Engineer: The target is a protein containing a polymerase nucleotidyl transferase domain, and the binder is a 64-residue minibinder.

Target sequence: MSEKPEKTLYENQAEIWENAKKFLVEMVEDKPVVQEALVWASLAEGKFGLYEQEYRGQEGSDIDLVIVTDENYELPPEWKFTTVEKSCFDLYRVGKFMHEGHKHPIDGLIVFPSRHSLQEIRDMLSDRSKSVYLKSGESILNQYEDHSKK

Starting binder: FRLYDADGEPLSVENLRLITAKYKEWQKKGKLPPSQKEILAYILKNFRDLFSAEEIAEMEAILQ

Predicted complex (target, then binder):
Amino acid sequence: MSEKPEKTLYENQAEIWENAKKFLVEMVEDKPVVQEALVWASLAEGKFGLYEQEYRGQEGSDIDLVIVTDENYELPPEWKFTTVEKSCFDLYRVGKFMHEGHKHPIDGLIVFPSRHSLQEIRDMLSDRSKSVYLKSGESILNQYEDHSKK
Amino acid sequence: FRLYDADGEPLSVENLRLITAKYKEWQKKGKLPPSQKEILAYILKNFRDLFSAEEIAEMEAILQ
């Protein structure tokens, strides 16, 4: 059973985007294990909302992050492994965001630049129309692209 | 560790097989990251009854 129920979008996507982005930046900014982070899918696309009925134990949209880290770092102990997405990316529950009394879980897809190919990362991101950086010190994706030509 | 996927559903045998196959491939290419060895060990400890004896032996070999 994988069919999603119909979703009613929140009326003011710009407001929820601003509030969620502020929360997400604060969550990742001071964690060295998070070298880069972006948000993608529903939130970045302005499609954040509530399902007409509970779906997979959730009231509505989740917040989806891509988190770039070094494979030698230990992930924060409060992050909980859930599954593997797209056959190669580990998915962790990394927090929750509350909006108007509704819980929206935050999931992070973990990227190891030394293990994931540039093509795998691009294919993952191309499933959705938009992504927005939350933390971009050095661009690991740009550095990875340069190496992937070899 | 959670007992459910990101959508709140129990981990399926298909998902556990995909995880095992991915980690076998990466182990062949070089040592698995600590986080992935932890995940495999957790799966073996808590979901043993979902796997054949052959699958369990493969997982144990990776974790050795």
């Amino acid at each position: 059973m994988s069919e999603k129920p119909e979703k009613t979008l929140y009326e003011n996507q710009a407001e929820i985007w601003e509030n969620a982005k502020k929360f997400l930046v604060e969550m990742v900014e001071d964690k060295p294990v998070v070298q880069e982070a972006l948000v993608w899918a529903s939130l970045a696309e302005g499609k954040f909302g509530l399902y007409e009925q509970e779906y997979r134990g959730q009231e509505g949209s989740d917040i989806d992050l891509v988190i770039v880290t070094d494979e030698n770092y230990e992930l924060p102990p409060e992050w909980k492994f859930t599954t593997v997405e797209k056959s190669c990316f580990d998915l962790y529950r990394v927090g929750k965001f509350m909006h108007e009394g509704h819980k929206h879980p935050i999931d992070g897809l973990i990227v190891f630049p030394s293990r994931h190919s540039l093509q795998e990362i691009r294919d993952m991101l191309s499933d959705r129309s938009k992504s927005v950086y939350l933390k971009s010190g050095e661009s690991i994706l740009n550095q990875y692209e340069d190496h992937s030509k070899k | 560790f959670r007992l459910y996927d990101a959508d709140g559903e129990p981990l399926s045998v298909e998902n556990l097989r995909l995880i095992t196959a991915k980690y076998k491939e990466w182990q062949k290419k070089g040592k698995l990251p600590p986080s992935q060895k932890e995940i495999l060990a957790y799966i073996l400890k808590n979901f043993r009854d979902l796997f054949s004896a052959e699958e369990i032996a493969e997982m144990e070999a990776i974790l050795q």

What is the site like?

Analyst: It is mostly strands and loops, mixing hydrophobic side chains such as the target's Phe81, Val84 and Phe112 with charged ones such as Asp90 and Arg115. Every structure and binding outcome here is a computed prediction, with no experimental measurement behind it.

Engineer: With the starting binder as the baseline, the first mutant carries Asp5→Asn, Ala6→Gln, Gly8→Gln and Pro34→Tyr. The old residues only graze the target, around Thr82, Arg56 and Glu71. Does this strengthen or weaken the complex?

Analyst: It is predicted to weaken it greatly, leaving no reliable pose. Such light contacts don't explain that, though replacing glycine and proline may disturb the binder's backbone shape.

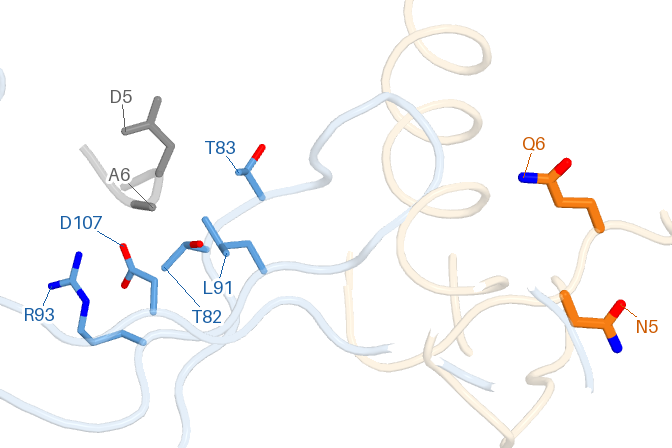
Binder Ala6→Gln and Asp5→Asn, laid onto the baseline pose near target Thr82, Thr83 and Arg93, with old side chains gray, new ones orange and target residues blue. Throughout, dashed lines are the polar contacts of just the one model drawn; some don't hold up in repeat predictions, and the text doesn't count them.

Engineer: Take Phe1→Met, Asp5→Asn, Leu11→Met and Asn15→Gln. Phe1 rests on target Phe81 and Leu11 on target Thr83, which Asp5 and Asn15 brush. What happens to recognition?

Analyst: Predicted recognition is essentially the same, so the baseline stays. Met1 loses steady contact, but Met11 spreads over target Phe81, Thr82 and Thr83, and Asn5 makes a backbone hydrogen bond to target Thr82. Gains and losses may cancel.

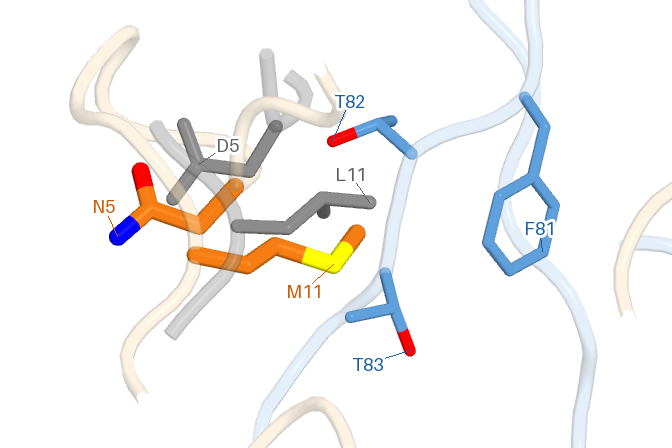
Binder Leu11→Met and Asp5→Asn beside target Phe81, Thr82 and Thr83.

Engineer: Neither Leu18, in the binder's first helix, nor Glu38, in its second, touches the target steadily. Do Leu18→Phe and Glu38→Lys leave binding better or worse?

Analyst: Better, in the prediction, and both enter the baseline. Phe18 just reaches target Lys86, while Lys38 has no steady partner. Elsewhere, binder Tyr23 now packs against target Asp90, and Ala6 makes a backbone hydrogen bond to target Arg56. The mutated residues' own contacts explain little.

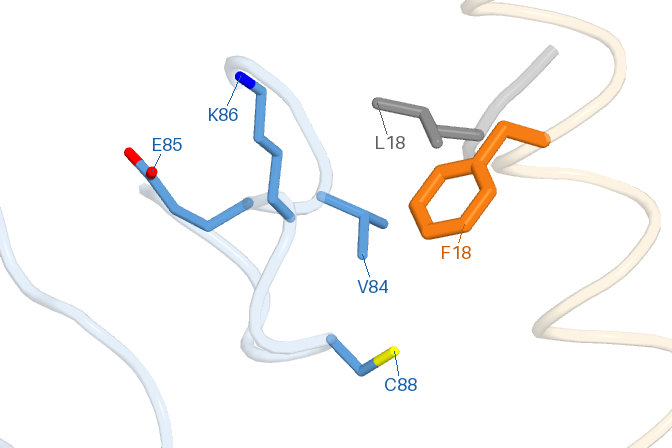
Binder Leu18→Phe near target Val84, Glu85, Lys86 and Cys88.

Engineer: Imagine only Leu32→Ile and Ile39→Leu. Leu32 skims target Arg115, and Ile39 sits against target Phe81. How would affinity compare?

Analyst: Predicted affinity is far lower, with no dependable pose. Both swaps keep size and hydrophobicity but move a branch point, so exact shape may matter, either against the target's ring or within the binder.

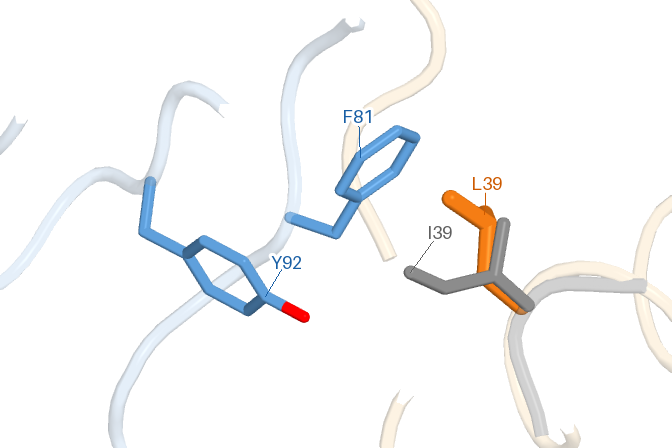
Binder Ile39→Leu, laid onto the baseline pose near target Phe81 and Tyr92.

Engineer: Trp26 lies against target Phe112, Arg115 and His116, with a backbone hydrogen bond to Arg115. Gln36 hydrogen-bonds to target Asp90 and also meets Phe112. Are Trp26→Tyr and Gln36→Tyr favourable?

Analyst: They are predicted to be strongly unfavourable, and the binder has no convincing placement. Tyrosine offers less surface than tryptophan, and is probably too bulky and rigid to reproduce glutamine's hydrogen bond. Either could be responsible.

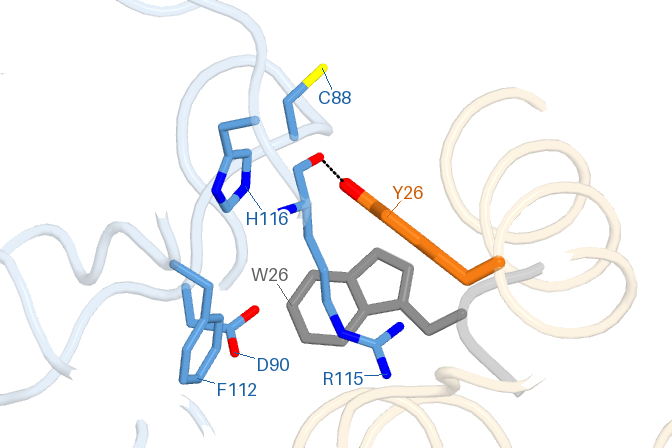
Binder Trp26→Tyr among target Cys88, Phe112, Arg115 and His116.

Engineer: Asp7 forms a salt bridge with target Arg56, Phe18 grazes target Lys86, and Lys22 leans on target Cys88. Do Asp7→Asn, Phe18→Met and Lys22→Gln reduce the hold?

Analyst: No, the predicted hold is about unchanged, and the baseline stands. Asn7 still touches target Arg56 without the charge pairing, Met18 brushes target Thr83 and Val84, and Gln22 hydrogen-bonds to the backbone of target Ser87. Binder Lys38 also pairs with target Glu74, so new polar contacts may offset the lost bridge.

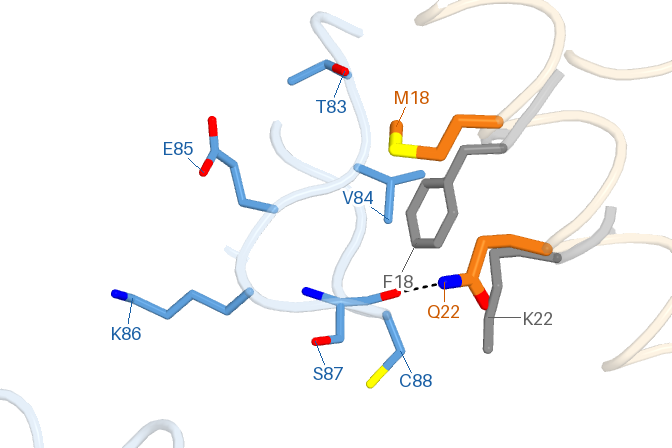
Binder Lys22→Gln and Phe18→Met along target Thr83 through Cys88.

Engineer: Consider Tyr4→Leu, Ile19→Glu and Lys29→Ile. Ile19 packs against target Thr83, Tyr4 lightly meets target Thr82 and Thr83, and Lys29 skims target Arg115. Is the complex stronger or weaker?

Analyst: Much weaker by prediction, with no trustworthy pose. Glu19 is a plausible cause, since it puts a charge near target Phe81 and Val84, where shedding water would be costly. The other mutations may contribute.

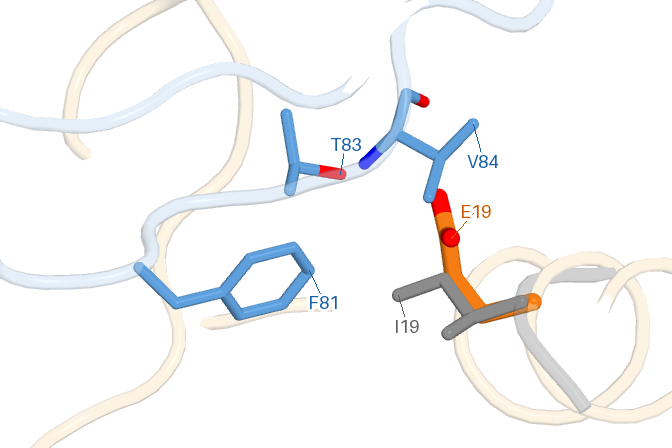
Binder Ile19→Glu, laid onto the baseline pose near target Phe81, Thr83 and Val84.

Engineer: Now Asp5→Asn, Thr20→Val, Lys31→Arg and Pro33→Ala. Asp5 and Thr20 lack steady contacts. Lys31 has a backbone hydrogen bond to target Arg115, which Pro33 grazes. How does recognition respond?

Analyst: Predicted recognition improves, the pose shifts, and all four join the baseline. Arg31 keeps that bond, lies against target Arg115 and adds a salt bridge to target Glu120. Ala33 settles on target Phe112 and Arg115, Asn5 brushes target Thr82, and Val20 makes no steady contact. Arginine's reach and a smaller neighbour probably let this binder loop fit more closely.

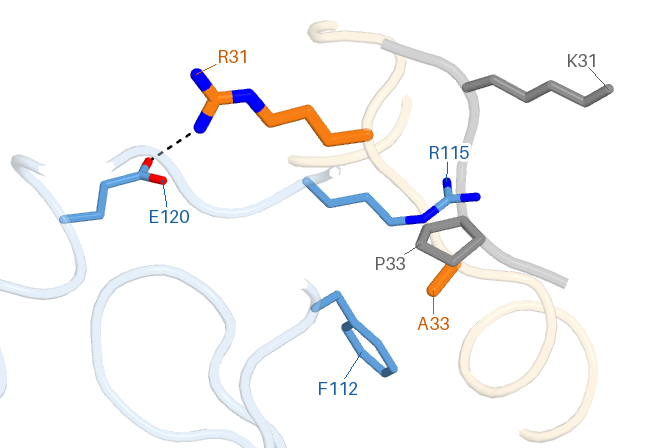
Binder Lys31→Arg and Pro33→Ala by target Phe112, Arg115 and Glu120, with the old binder laid onto the new pose.

Engineer: Arg2, Leu11 and Phe18 make only glancing contact, the first two around target Phe81 and the third with target Val84. With Arg2→Ile, Leu11→Ala and Phe18→Leu, is binding better or worse?

Analyst: Worse, as modelled, so none is kept. Leu18 does pack against target Val84 and Ile2 still grazes target Phe81, but Ala11 loses contact and binder Ala33 comes off target Arg115. Smaller side chains may support the pose less well, though the contacts give no clear answer.

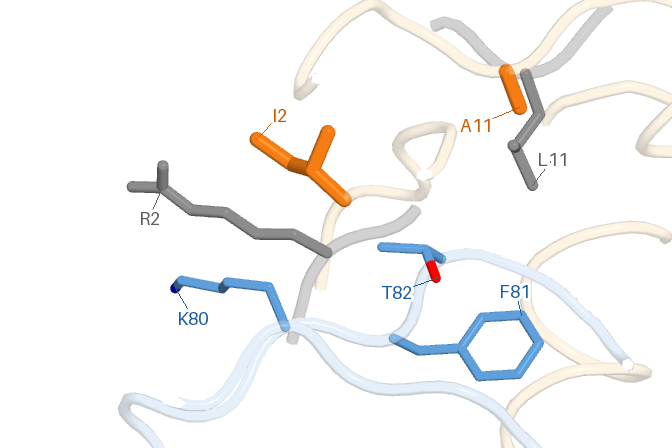
Binder Arg2→Ile and Leu11→Ala near target Lys80, Phe81 and Thr82.

Engineer: Suppose Ala6→Val, Tyr23→Phe, Leu32→Met and Gln36→Asp. Ala6 and Leu32 make backbone hydrogen bonds to target Arg93 and Arg115, respectively. Tyr23 and Gln36 both hydrogen-bond to target Asp90, with Tyr23 also covering target Val84 and Cys88. Where does affinity land?

Analyst: Far lower in the prediction, without a credible pose. Phe23 lacks the hydroxyl, and Asp36 would face target Asp90 with a like charge. Losing both hydrogen-bond donors is a likely cause, although four mutations share the result.

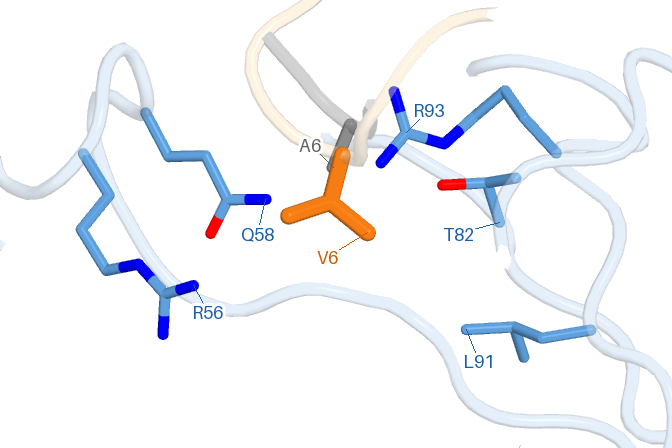
Binder Ala6→Val near target Arg56, Gln58, Thr82 and Arg93.

Engineer: Are Tyr4→Trp, Leu32→Trp and Gln36→Lys favourable? Tyr4 brushes target Phe81 and Thr82, Leu32 has its backbone bond to target Arg115, and Gln36 meets target Asp90 and Phe112.

Analyst: They are predicted to be highly unfavourable, and no reliable pose emerges. Lysine could in principle pair with target Asp90, but it may not match the amide's geometry, or the two tryptophans may crowd their surroundings.

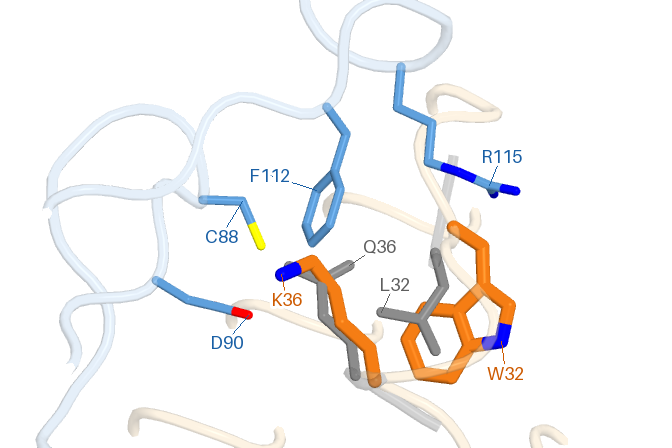
Binder Gln36→Lys and Leu32→Trp, laid onto the baseline pose near target Cys88, Asp90, Phe112 and Arg115.

Engineer: Asn15, Ala21 and Lys24 are in the binder's first helix, without steady target contact. Do Asn15→Glu, Ala21→Ser and Lys24→Val loosen the hold?

Analyst: No, the predicted hold becomes firmer, and this mutant becomes the baseline. None of the new residues contacts the target steadily, but binder Gln36 gains a hydrogen bond to the backbone of target Cys88. The effect is presumably indirect, perhaps through how the helices sit.

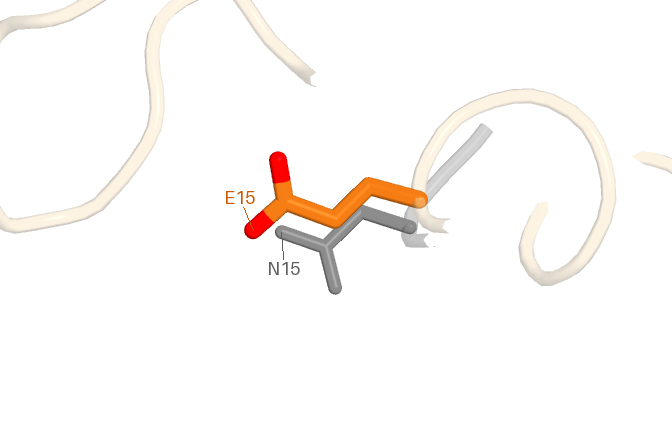
Binder Asn15→Glu, with no target residue close enough to draw.

Engineer: Tyr4 skims target Phe81 and Thr82, Ala6 has its backbone bond to target Arg93, and Ile19 packs against target Phe81 and Val84. Do Tyr4→Arg, Ala6→Met and Ile19→Thr strengthen or weaken the complex?

Analyst: They weaken the predicted complex greatly and are dropped. Arg4 and Thr19 keep the same partners, but Met6 loses the bond and binder Arg2 ends up near the like charge of target Lys80. Methionine may be too large for that close approach, and threonine offers less hydrophobic surface.

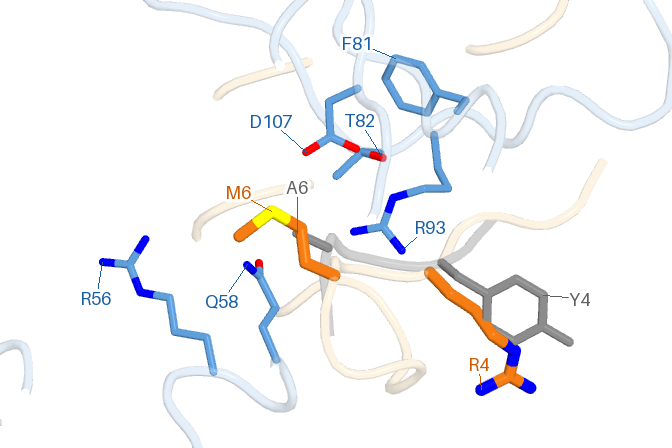
Binder Ala6→Met and Tyr4→Arg near target Arg56, Phe81, Thr82 and Arg93.

Engineer: Take Trp26→Tyr, Arg31→Phe, Gln36→Tyr and Met59→Phe. Trp26 rests on target Ser87, Cys88 and His116, Arg31 engages target Arg115 and Glu120, and Gln36 bonds to target Cys88 and Asp90. Met59 has no steady contact. What becomes of recognition?

Analyst: Predicted recognition suffers badly, with no settled pose. The same two tyrosines have already abolished a reliable pose together, and phenylalanine cannot form Arg31's salt bridge, so several losses probably coincide.

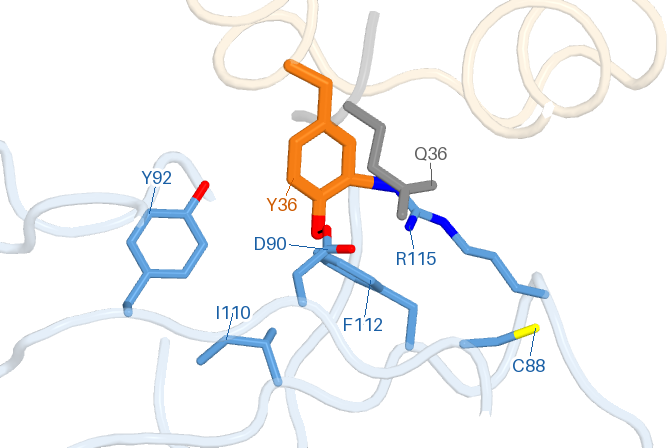
Binder Gln36→Tyr among target Cys88, Asp90, Tyr92 and Phe112.

Engineer: Asn5 just touches target Thr82, while Arg31 lies on target Arg115 and pairs with target Glu120. Is binding better or worse with Asn5→Thr and Arg31→Ser?

Analyst: Predicted binding is much worse, so the baseline stays. Thr5 makes the same light contact. Ser31 hydrogen-bonds to target Arg115 but loses the packing and the salt bridge, and binder Phe18 and Lys22 come off target Val84. That suggests a long, positive side chain matters at binder position 31, though it is not changed alone.

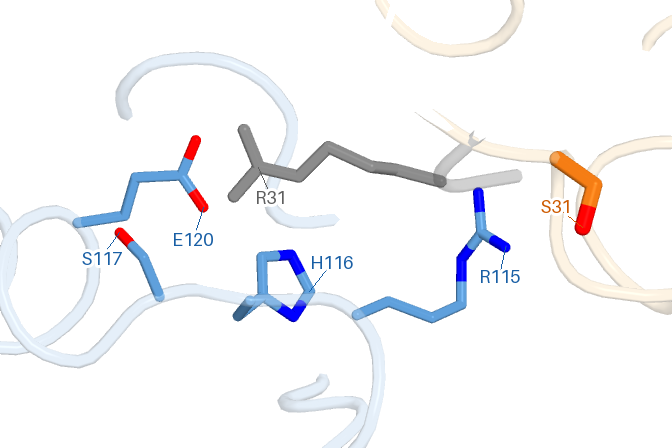
Binder Arg31→Ser beside target Arg115, His116, Ser117 and Glu120.

Engineer: Imagine Phe18→Tyr, Ile19→Val and Ser35→Ile. Phe18 and Ile19 share target Val84, Ile19 also meets target Phe81, and Ser35 rests on target Leu75. How would affinity compare?

Analyst: Predicted affinity is lower, and the baseline is unchanged. Tyr18 stays on target Val84, but the shorter Val19 keeps only target Phe81, and Ile35 shifts to target Phe112. Binder Tyr4 gains a backbone hydrogen bond with target Phe81, which apparently does not make up for the altered packing.

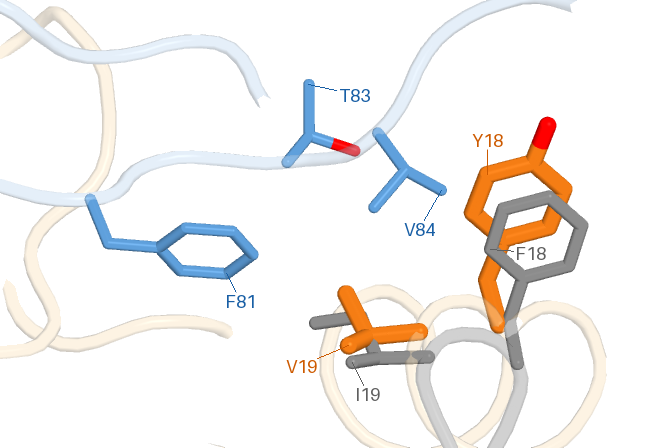
Binder Ile19→Val and Phe18→Tyr against target Phe81, Thr83 and Val84.

Engineer: Which design comes out best overall?

Analyst: The one carrying Asp5→Asn, Asn15→Glu, Leu18→Phe, Thr20→Val, Ala21→Ser, Lys24→Val, Lys31→Arg, Pro33→Ala and Glu38→Lys. It is predicted to bind far better than the start, with a confidently modelled interface.

Final binder: FRLYNADGEPLSVEELRFIVSKYVEWQKKGRLAPSQKKILAYILKNFRDLFSAEEIAEMEAILQ

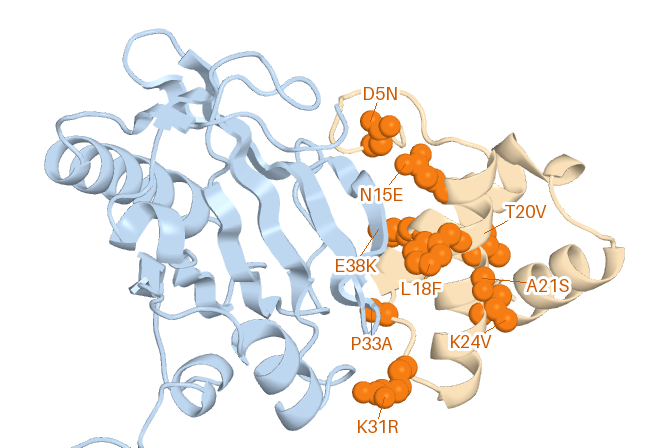
The final complex, with the target pale blue, the binder pale orange and side chains that differ from the start as orange spheres.

Engineer: So what does this target want from a binder?

Analyst: The predictions favour hydrophobic cover for target Phe81 and Val84, from binder Ile19, Ile39 and Phe18, and hydrogen-bond donors for target Asp90, from binder Tyr23 and Gln36. They favour a broad ring, binder Trp26, against target Ser87, Cys88 and His116. Binder Arg31 suits target Arg115 and Glu120, while small residues at binder positions 6 and 33 fit close to target Arg93 and Phe112. Binder Lys38 adds a salt bridge to target Glu74.

Because mutations always come in groups, the cautions are inferences. The predictions argue against enlarging binder Ala6, shortening Ile19 or making it polar, stripping Arg31 of its length and charge, and replacing Tyr23, Trp26, Leu32, Gln36 or Ile39, even with close chemical relatives.